The starting design was a 122-residue nanobody directed at the sulfurtransferase TusA from Moraxellaceae. It sat against a target helix and the loop leading into it, with CDR2 at the loop end, CDR3 farther along the helix and CDR1 between them.

Target sequence: MSQNTEQADKQTYEQTPNHTLDTKGLICPEPVMLLHKTIRKAAGGECIEVLATDPATTRDIPNFCRHLGHTLSLEQTLEDGSYRYLIIKKN

Starting nanobody: QVQLVESGGGSVQPGESLRLSCQASGRLSDLKIMAWYRQAPGKQRELVARIFIRGSIKYGDSAWGRFTISRDNTRNTVYLQMTSLNVEDTAVYYCNGERFDFDEDFEEYEYWGRGTQVTVSS

Predicted starting complex, target first:
Amino acid sequence: MSQNTEQADKQTYEQTPNHTLDTKGLICPEPVMLLHKTIRKAAGGECIEVLATDPATTRDIPNFCRHLGHTLSLEQTLEDGSYRYLIIKKN
Amino acid sequence: QVQLVESGGGSVQPGESLRLSCQASGRLSDLKIMAWYRQAPGKQRELVARIFIRGSIKYGDSAWGRFTISRDNTRNTVYLQMTSLNVEDTAVYYCNGERFDFDEDFEEYEYWGRGTQVTVSS
């Protein structure tokens, strides 16, 4: 049976983020606090990359996006166990 | 309304130390994130250090290893201890703070001090 279902398309569509927010080492609610700051600086439609190590972000970041209307376009666990998110700021 | 007032800037020689202070006019514990930024002549403002209410710290790339941020909520003060200063550290240093309201509209308020000059010259 095939395999890895991870497509090259993720890499192909993964534009250079307009902003990168590194929250590795921080814990709830600190990553989301910084994400609010970064979102405020972004224009509608811009892509924000978030790097995190706190497992709480796997709930908190999707909740942030859902409640505020942003698009969570990528959520992945990296090989070192950290998390990576791509967020598109609403219009 | 919160006001932030920096102090402790001045002129020093390379290799010396300074401690900057930032006094908040309100309860510092309402400011969940405090930070120091700096702006050298002709350059953009850059993050030096950030400290959260819980004590977590993130340093900017240029300040790592030489500067220490701390906060004292009972004195409503945030400090930046700078050591091994060199000429490239000459800048205006700004205190920054953020208050978050996690109510129905979720609001954040950002506050800036007026800055304090640090000059490193021989």

Residues are numbered sequentially along each chain, without an antibody numbering scheme. All structures and binding outcomes here were computed, and none was measured.

In CDR2, the binder's F52 lay against target L26, E30, M33 and L34. Nearby, R54 and S56 engaged target E30, K58 reached target D22, and R50 touched target L34 close to K37. The binder's K32 and I33 in CDR1, and F100 and F102 in CDR3, surrounded target M33. Also in CDR3, F106 met target H36, E108 met R40, and E98 and E110 formed salt bridges with K37. Each candidate was made from the best design so far, called the parent, and compared with it.

The first candidate combined R54->A, S56->M and N96->K, and was predicted to bind more weakly than the parent. The model could not place it reliably. Alanine and methionine cannot supply the salt bridge and hydrogen bond that R54 and S56 had made to target E30, a plausible cost. N96 in CDR3 had no steady contact, but a lysine there also added charge, so the cause remained uncertain.

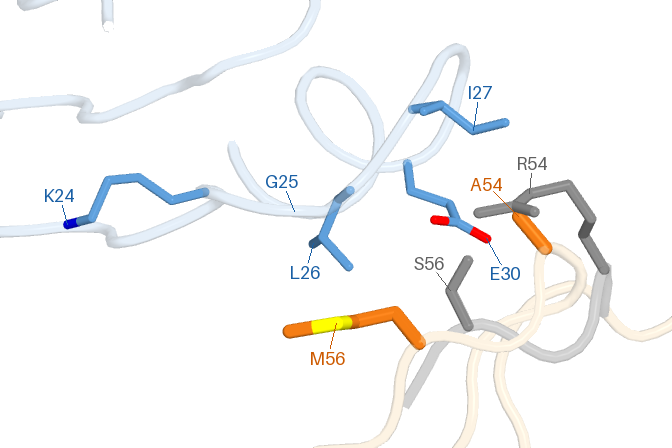
S56->M and R54->A near target L26, I27 and E30, with old side chains in gray, new ones in orange and target residues in blue. Each close-up shows one of several predicted models, with close polar atoms joined by dashes; the text counts only contacts that most of the models share.

For K32->M, K58->S and E110->R together, the model expected binding to fall, and its placement was uncertain. K32 had touched target M33, while K58 had paired with target D22 and contacted T23, L26 and the K24 backbone. Serine is probably too short for that reach, and arginine at 110 put a positive charge where glutamate had attracted target K37.

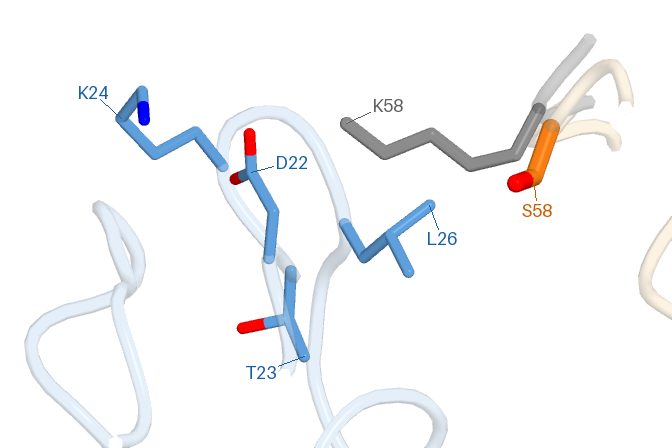
K58->S beside target D22, T23, K24 and L26.

With F52->R alone, the binder was expected to bind less tightly. No dependable binding mode emerged. The phenyl ring had covered target L26, M33 and L34 as well as E30. Arginine could in principle pair with E30, but a flexible, charged side chain likely suited this mostly nonpolar patch poorly.

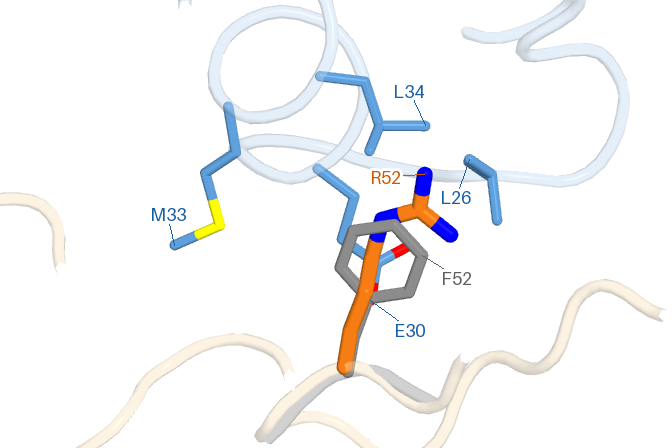
F52->R, laid onto the parent's pose, with target L26, E30, M33 and L34.

The candidate carrying R54->H and F106->G was predicted to show weaker binding, with no trustworthy arrangement on the target. Histidine is shorter than arginine and mostly neutral, so it probably could not replace the salt bridge to target E30. Glycine removed the side chain that had rested on target H36 and may have loosened CDR3.

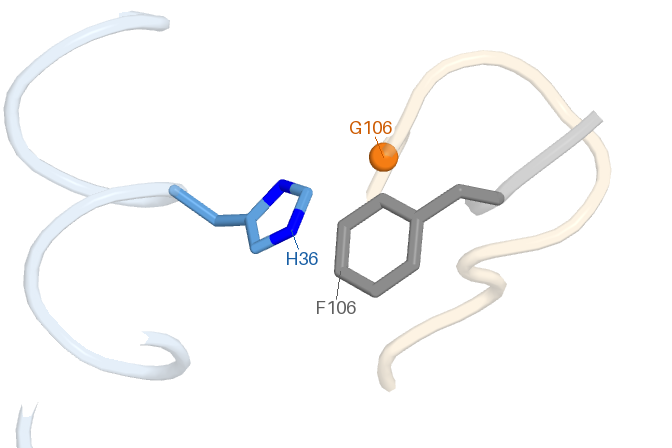
F106->G next to target H36.

For I33->R, the model expected binding to drop and could not settle on a position for the binder. This CDR1 isoleucine had made nonpolar contact with target M33. Arginine presumably brought too much length and charge to a spot beside the methionine.

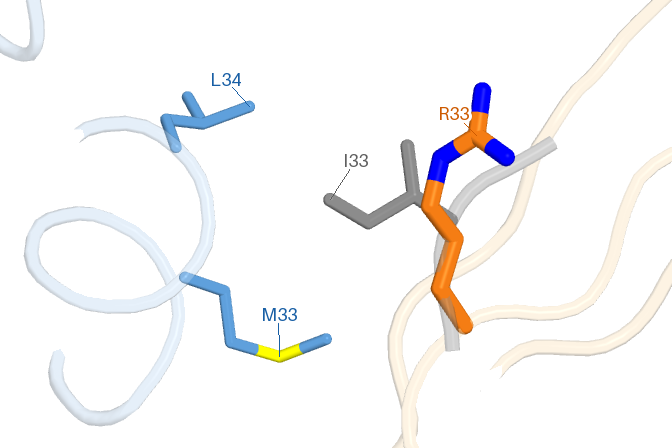
I33->R near target M33 and L34.

With F52->I, the binder was again expected to bind less tightly, and its location was unresolved. Isoleucine kept the position hydrophobic, so nonpolar character alone appeared insufficient. A smaller, branched side chain probably could not span the surface from target L26 to L34 as the flat ring had.

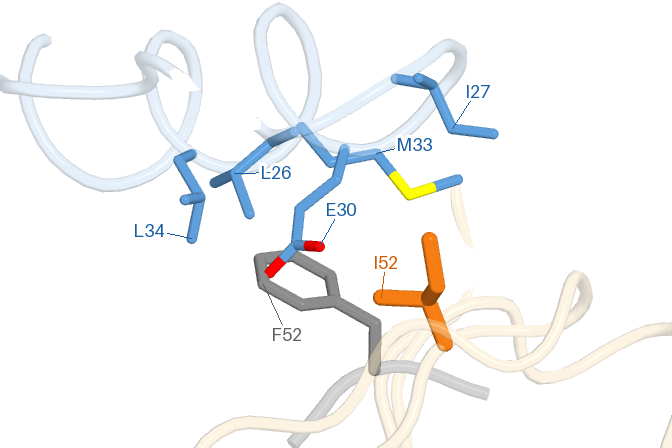
F52->I among target L26, I27, E30, M33 and L34.

The combination of R54->L, F100->W and E108->L was predicted to bind more weakly, and it gave no reliable complex. The leucines removed charges that had faced opposite ones, R54 at target E30 and E108 near target R40. Tryptophan added bulk where F100 had touched target M33. Any of these could have been responsible.

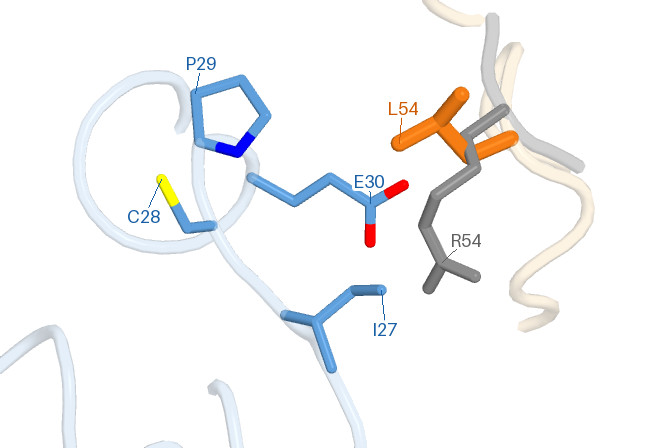
R54->L beside target I27, C28, P29 and E30.

For F52->L with F106->Y, the model expected binding to decline, leaving the docking in doubt. Leucine gave up the ring over target L26, M33 and L34, while tyrosine added a hydroxyl to the ring at target H36. The earlier isoleucine result made position 52 the likelier cause, though this candidate could not separate the two.

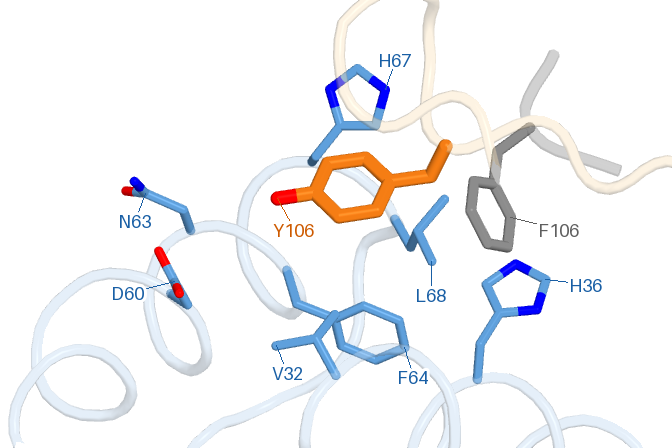
F106->Y with target V32, H36, F64, H67 and their neighbors.

With F52->H, the binder was expected to bind less tightly, and the model found no convincing fit. Histidine kept a flat ring, but a smaller and more polar one, which likely covered the target's leucines and methionine less well.

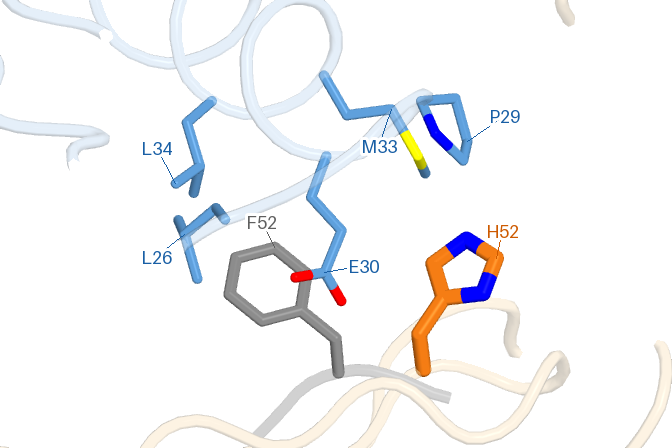
F52->H among target L26, P29, E30, M33 and L34.

The candidate pairing R50->E with D103->G was predicted to bind more strongly, and it became the parent. R50 had held a positive charge near target K37, and glutamate formed a salt bridge with that lysine instead. The binder's Y37 gained a hydrogen bond to the same lysine, E98 moved its salt bridge from target K37 to R40, and K58 shifted its hydrogen bond from the target backbone at K24 to D22. Relief of repulsion was a reasonable explanation. Position 103 in CDR3 made no steady contact before or after, but glycine could have contributed through the loop's shape.

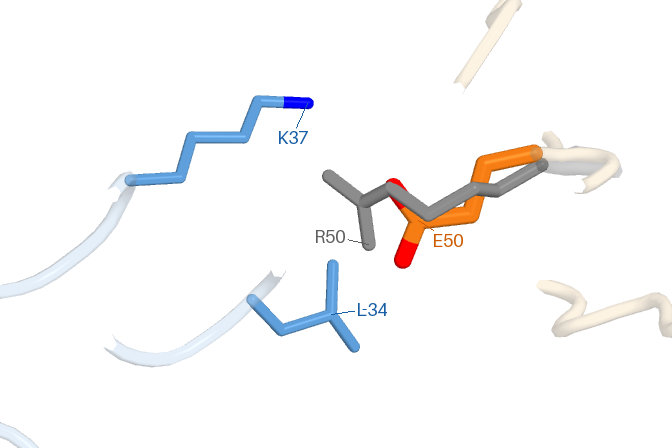
R50->E facing target L34 and K37.

For F52->M with F106->V, the model expected binding to fall sharply, and it could not locate the binder with confidence. Both mutations removed aromatic rings, one lying on target L26, E30 and L34 and the other on target H36. Flexible methionine and small valine may have covered those surfaces less fully.

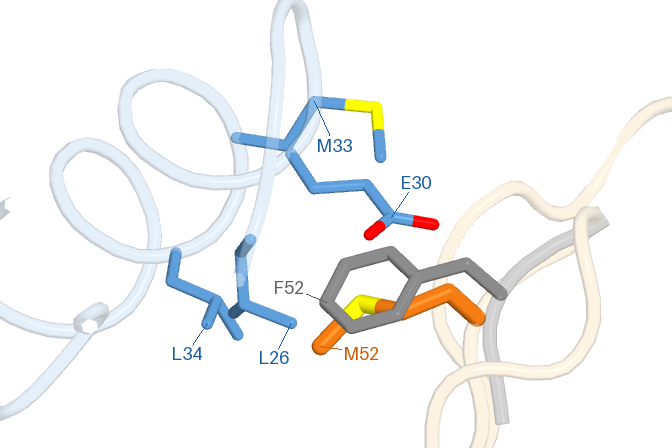
F52->M near target L26, E30, M33 and L34.

With K32->A, F106->I and E108->S, the binder was expected to bind more tightly, and all three mutations were carried forward. Alanine kept the contact with target M33 while shedding a positive charge. Isoleucine stayed against target H36 and also reached F64, so position 106 did not need a ring. Serine traded a salt bridge with target R40 for hydrogen bonds to H36 and R40. The smaller side chains may have fitted the helix better, but no one mutation could be credited.

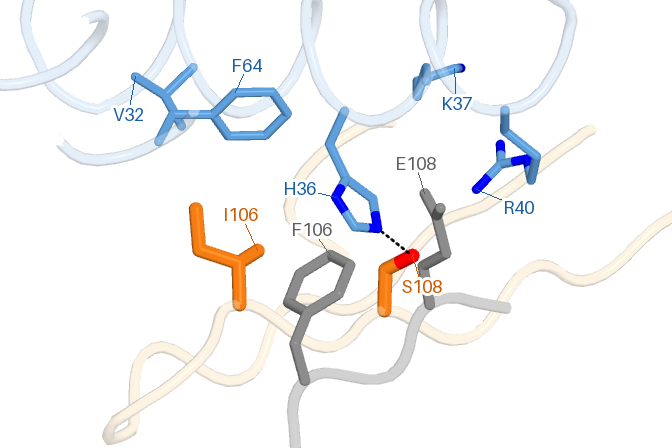
E108->S and F106->I along target V32, H36, K37, R40 and F64.

The F52->A and S108->L candidate was predicted to show much weaker binding than this new parent. Its position on the target was unclear. Alanine left only a methyl group to cover the patch around target L26 and L34, and leucine's side chain could not make serine's hydrogen bonds to target H36 and R40. Both losses may have counted.

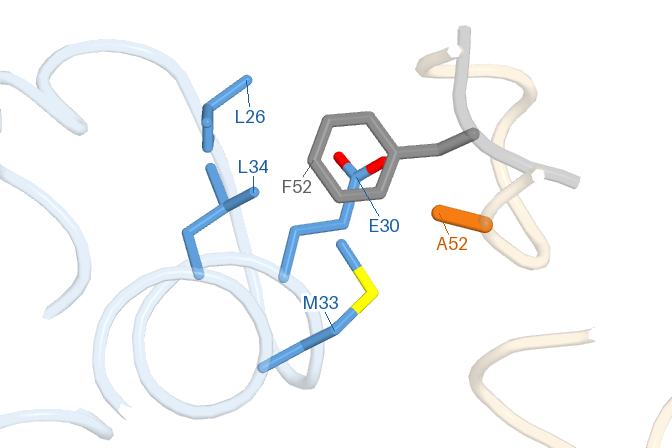
F52->A opposite target L26, E30, M33 and L34.

For I33->F with F102->Y, the model expected a steep drop in binding and offered no dependable geometry. Both binder residues had bordered target M33, with F102 also touching P29. A ring at 33 may have crowded the methionine, or the added hydroxyl at 102 may have sat poorly on a nonpolar surface.

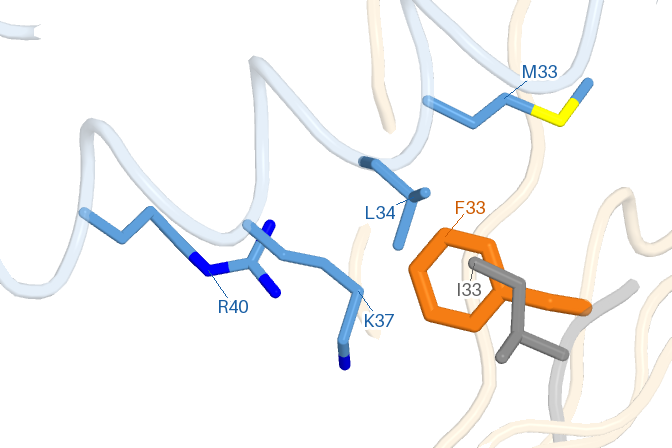
I33->F near target M33, L34, K37 and R40.

With F52->M and F102->L, the binder was expected to bind far less tightly, again without a reliable placement. These mutations removed two rings flanking target M33, one extending to L26 and L34 and the other to P29. Both replacements were hydrophobic, which suggested that shape and area mattered.

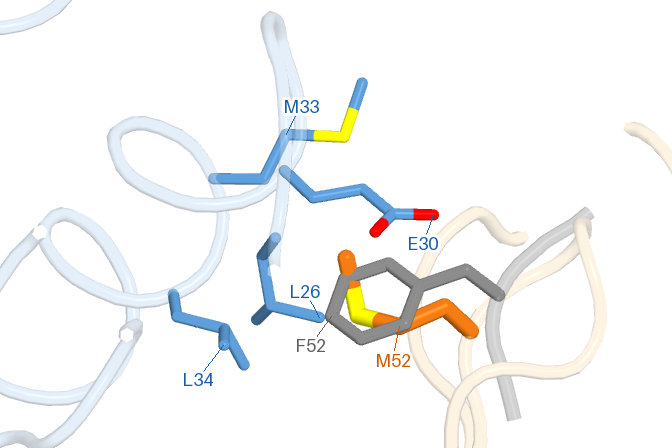
F52->M against target L26, E30, M33 and L34.

The candidate with F52->L and K58->Y was predicted to bind much more weakly. Leucine still touched target E30 and L34 but lost L26 and M33. Tyrosine kept only L34, giving up lysine's contact with L26 and its hydrogen bond to the D22 backbone. The binder's S56 also lost its hydrogen bond to target E30, and E98 its close contact with target K37. A new backbone hydrogen bond between R54 and target E30 apparently could not make up for the thinner interface.

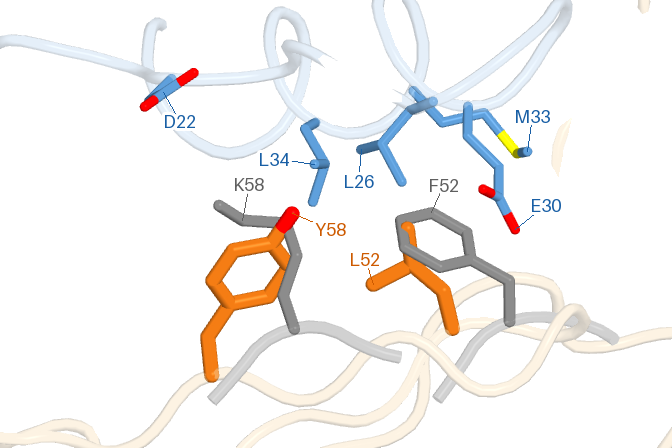
F52->L and K58->Y with target D22, L26, E30, M33 and L34.

For F52->Y, S108->V and E110->D, the model expected binding to fall a long way, and the complex was poorly defined. Tyrosine kept the ring but added a hydroxyl at the largely nonpolar patch. Valine lacked the hydroxyl that had bonded to target H36 and R40, and aspartate shortened the acid that had paired with R40. Even modest changes were costly in combination, although their shares were unknown.

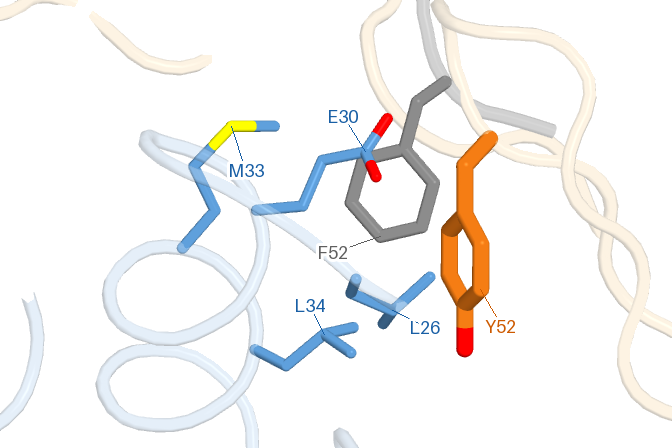
F52->Y beside target L26, E30, M33 and L34.

With E50->L alone, the binder was expected to bind more tightly, and the mutation was kept. Leucine gave up the salt bridge to target K37 and only grazed L34, while the binder's E110 gained a salt bridge to that lysine. So slight a contact did not fully explain the gain. Taken with the arginine and glutamate versions, the result suggested that position 50 was best left uncharged, with CDR3 supplying the partners for K37.

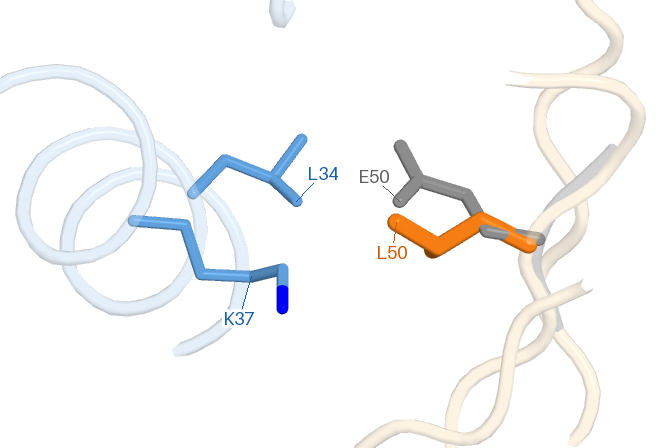
E50->L near target L34 and K37.

That candidate was the best design overall, differing from the start by K32->A, R50->L, D103->G, F106->I and E108->S. It was predicted to bind far better than the starting nanobody, though its modelled interface was only moderately confident.

Final nanobody: QVQLVESGGGSVQPGESLRLSCQASGRLSDLAIMAWYRQAPGKQRELVALIFIRGSIKYGDSAWGRFTISRDNTRNTVYLQMTSLNVEDTAVYYCNGERFDFGEDIESYEYWGRGTQVTVSS

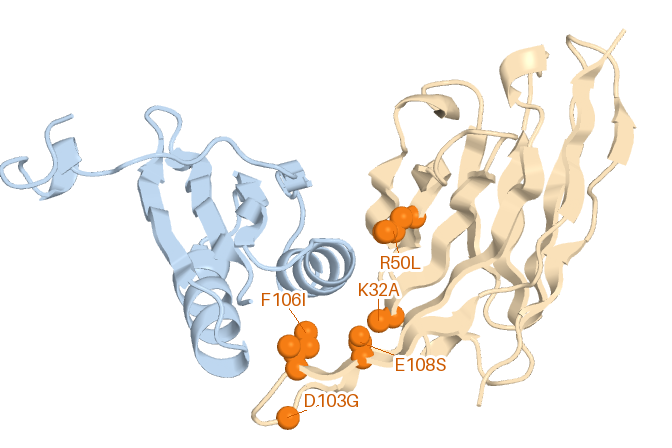
The whole final complex, with the target in pale blue, the binder in pale orange and side chains that differ from the start as orange spheres.

On this target, the predictions favored a nonpolar center with polar contacts on either side. The center was the binder's F52, spread over target L26, E30, M33 and L34, with A32, I33, F100 and F102 around target M33. Every candidate that replaced F52 fared worse, though only arginine, isoleucine and histidine were tried alone. At the loop end, the favored designs kept R54 and S56 for target E30, and K58 for D22 and L26. That evidence was less direct, since those positions changed only alongside others.

Along the helix, the predictions favored the acids E98 and E110 facing target K37 and R40, a hydrophobic I106 at H36, and a small, polar S108 bonding to H36 and R40. The best design also had hydrogen bonds from N96 to target K37 and from D105 to target H67, and an uncharged leucine at 50. The predictions argued against losing the phenylalanine at 52, putting arginine at 33, placing positive charge near target K37, or stripping away the polar partners of E30 and R40.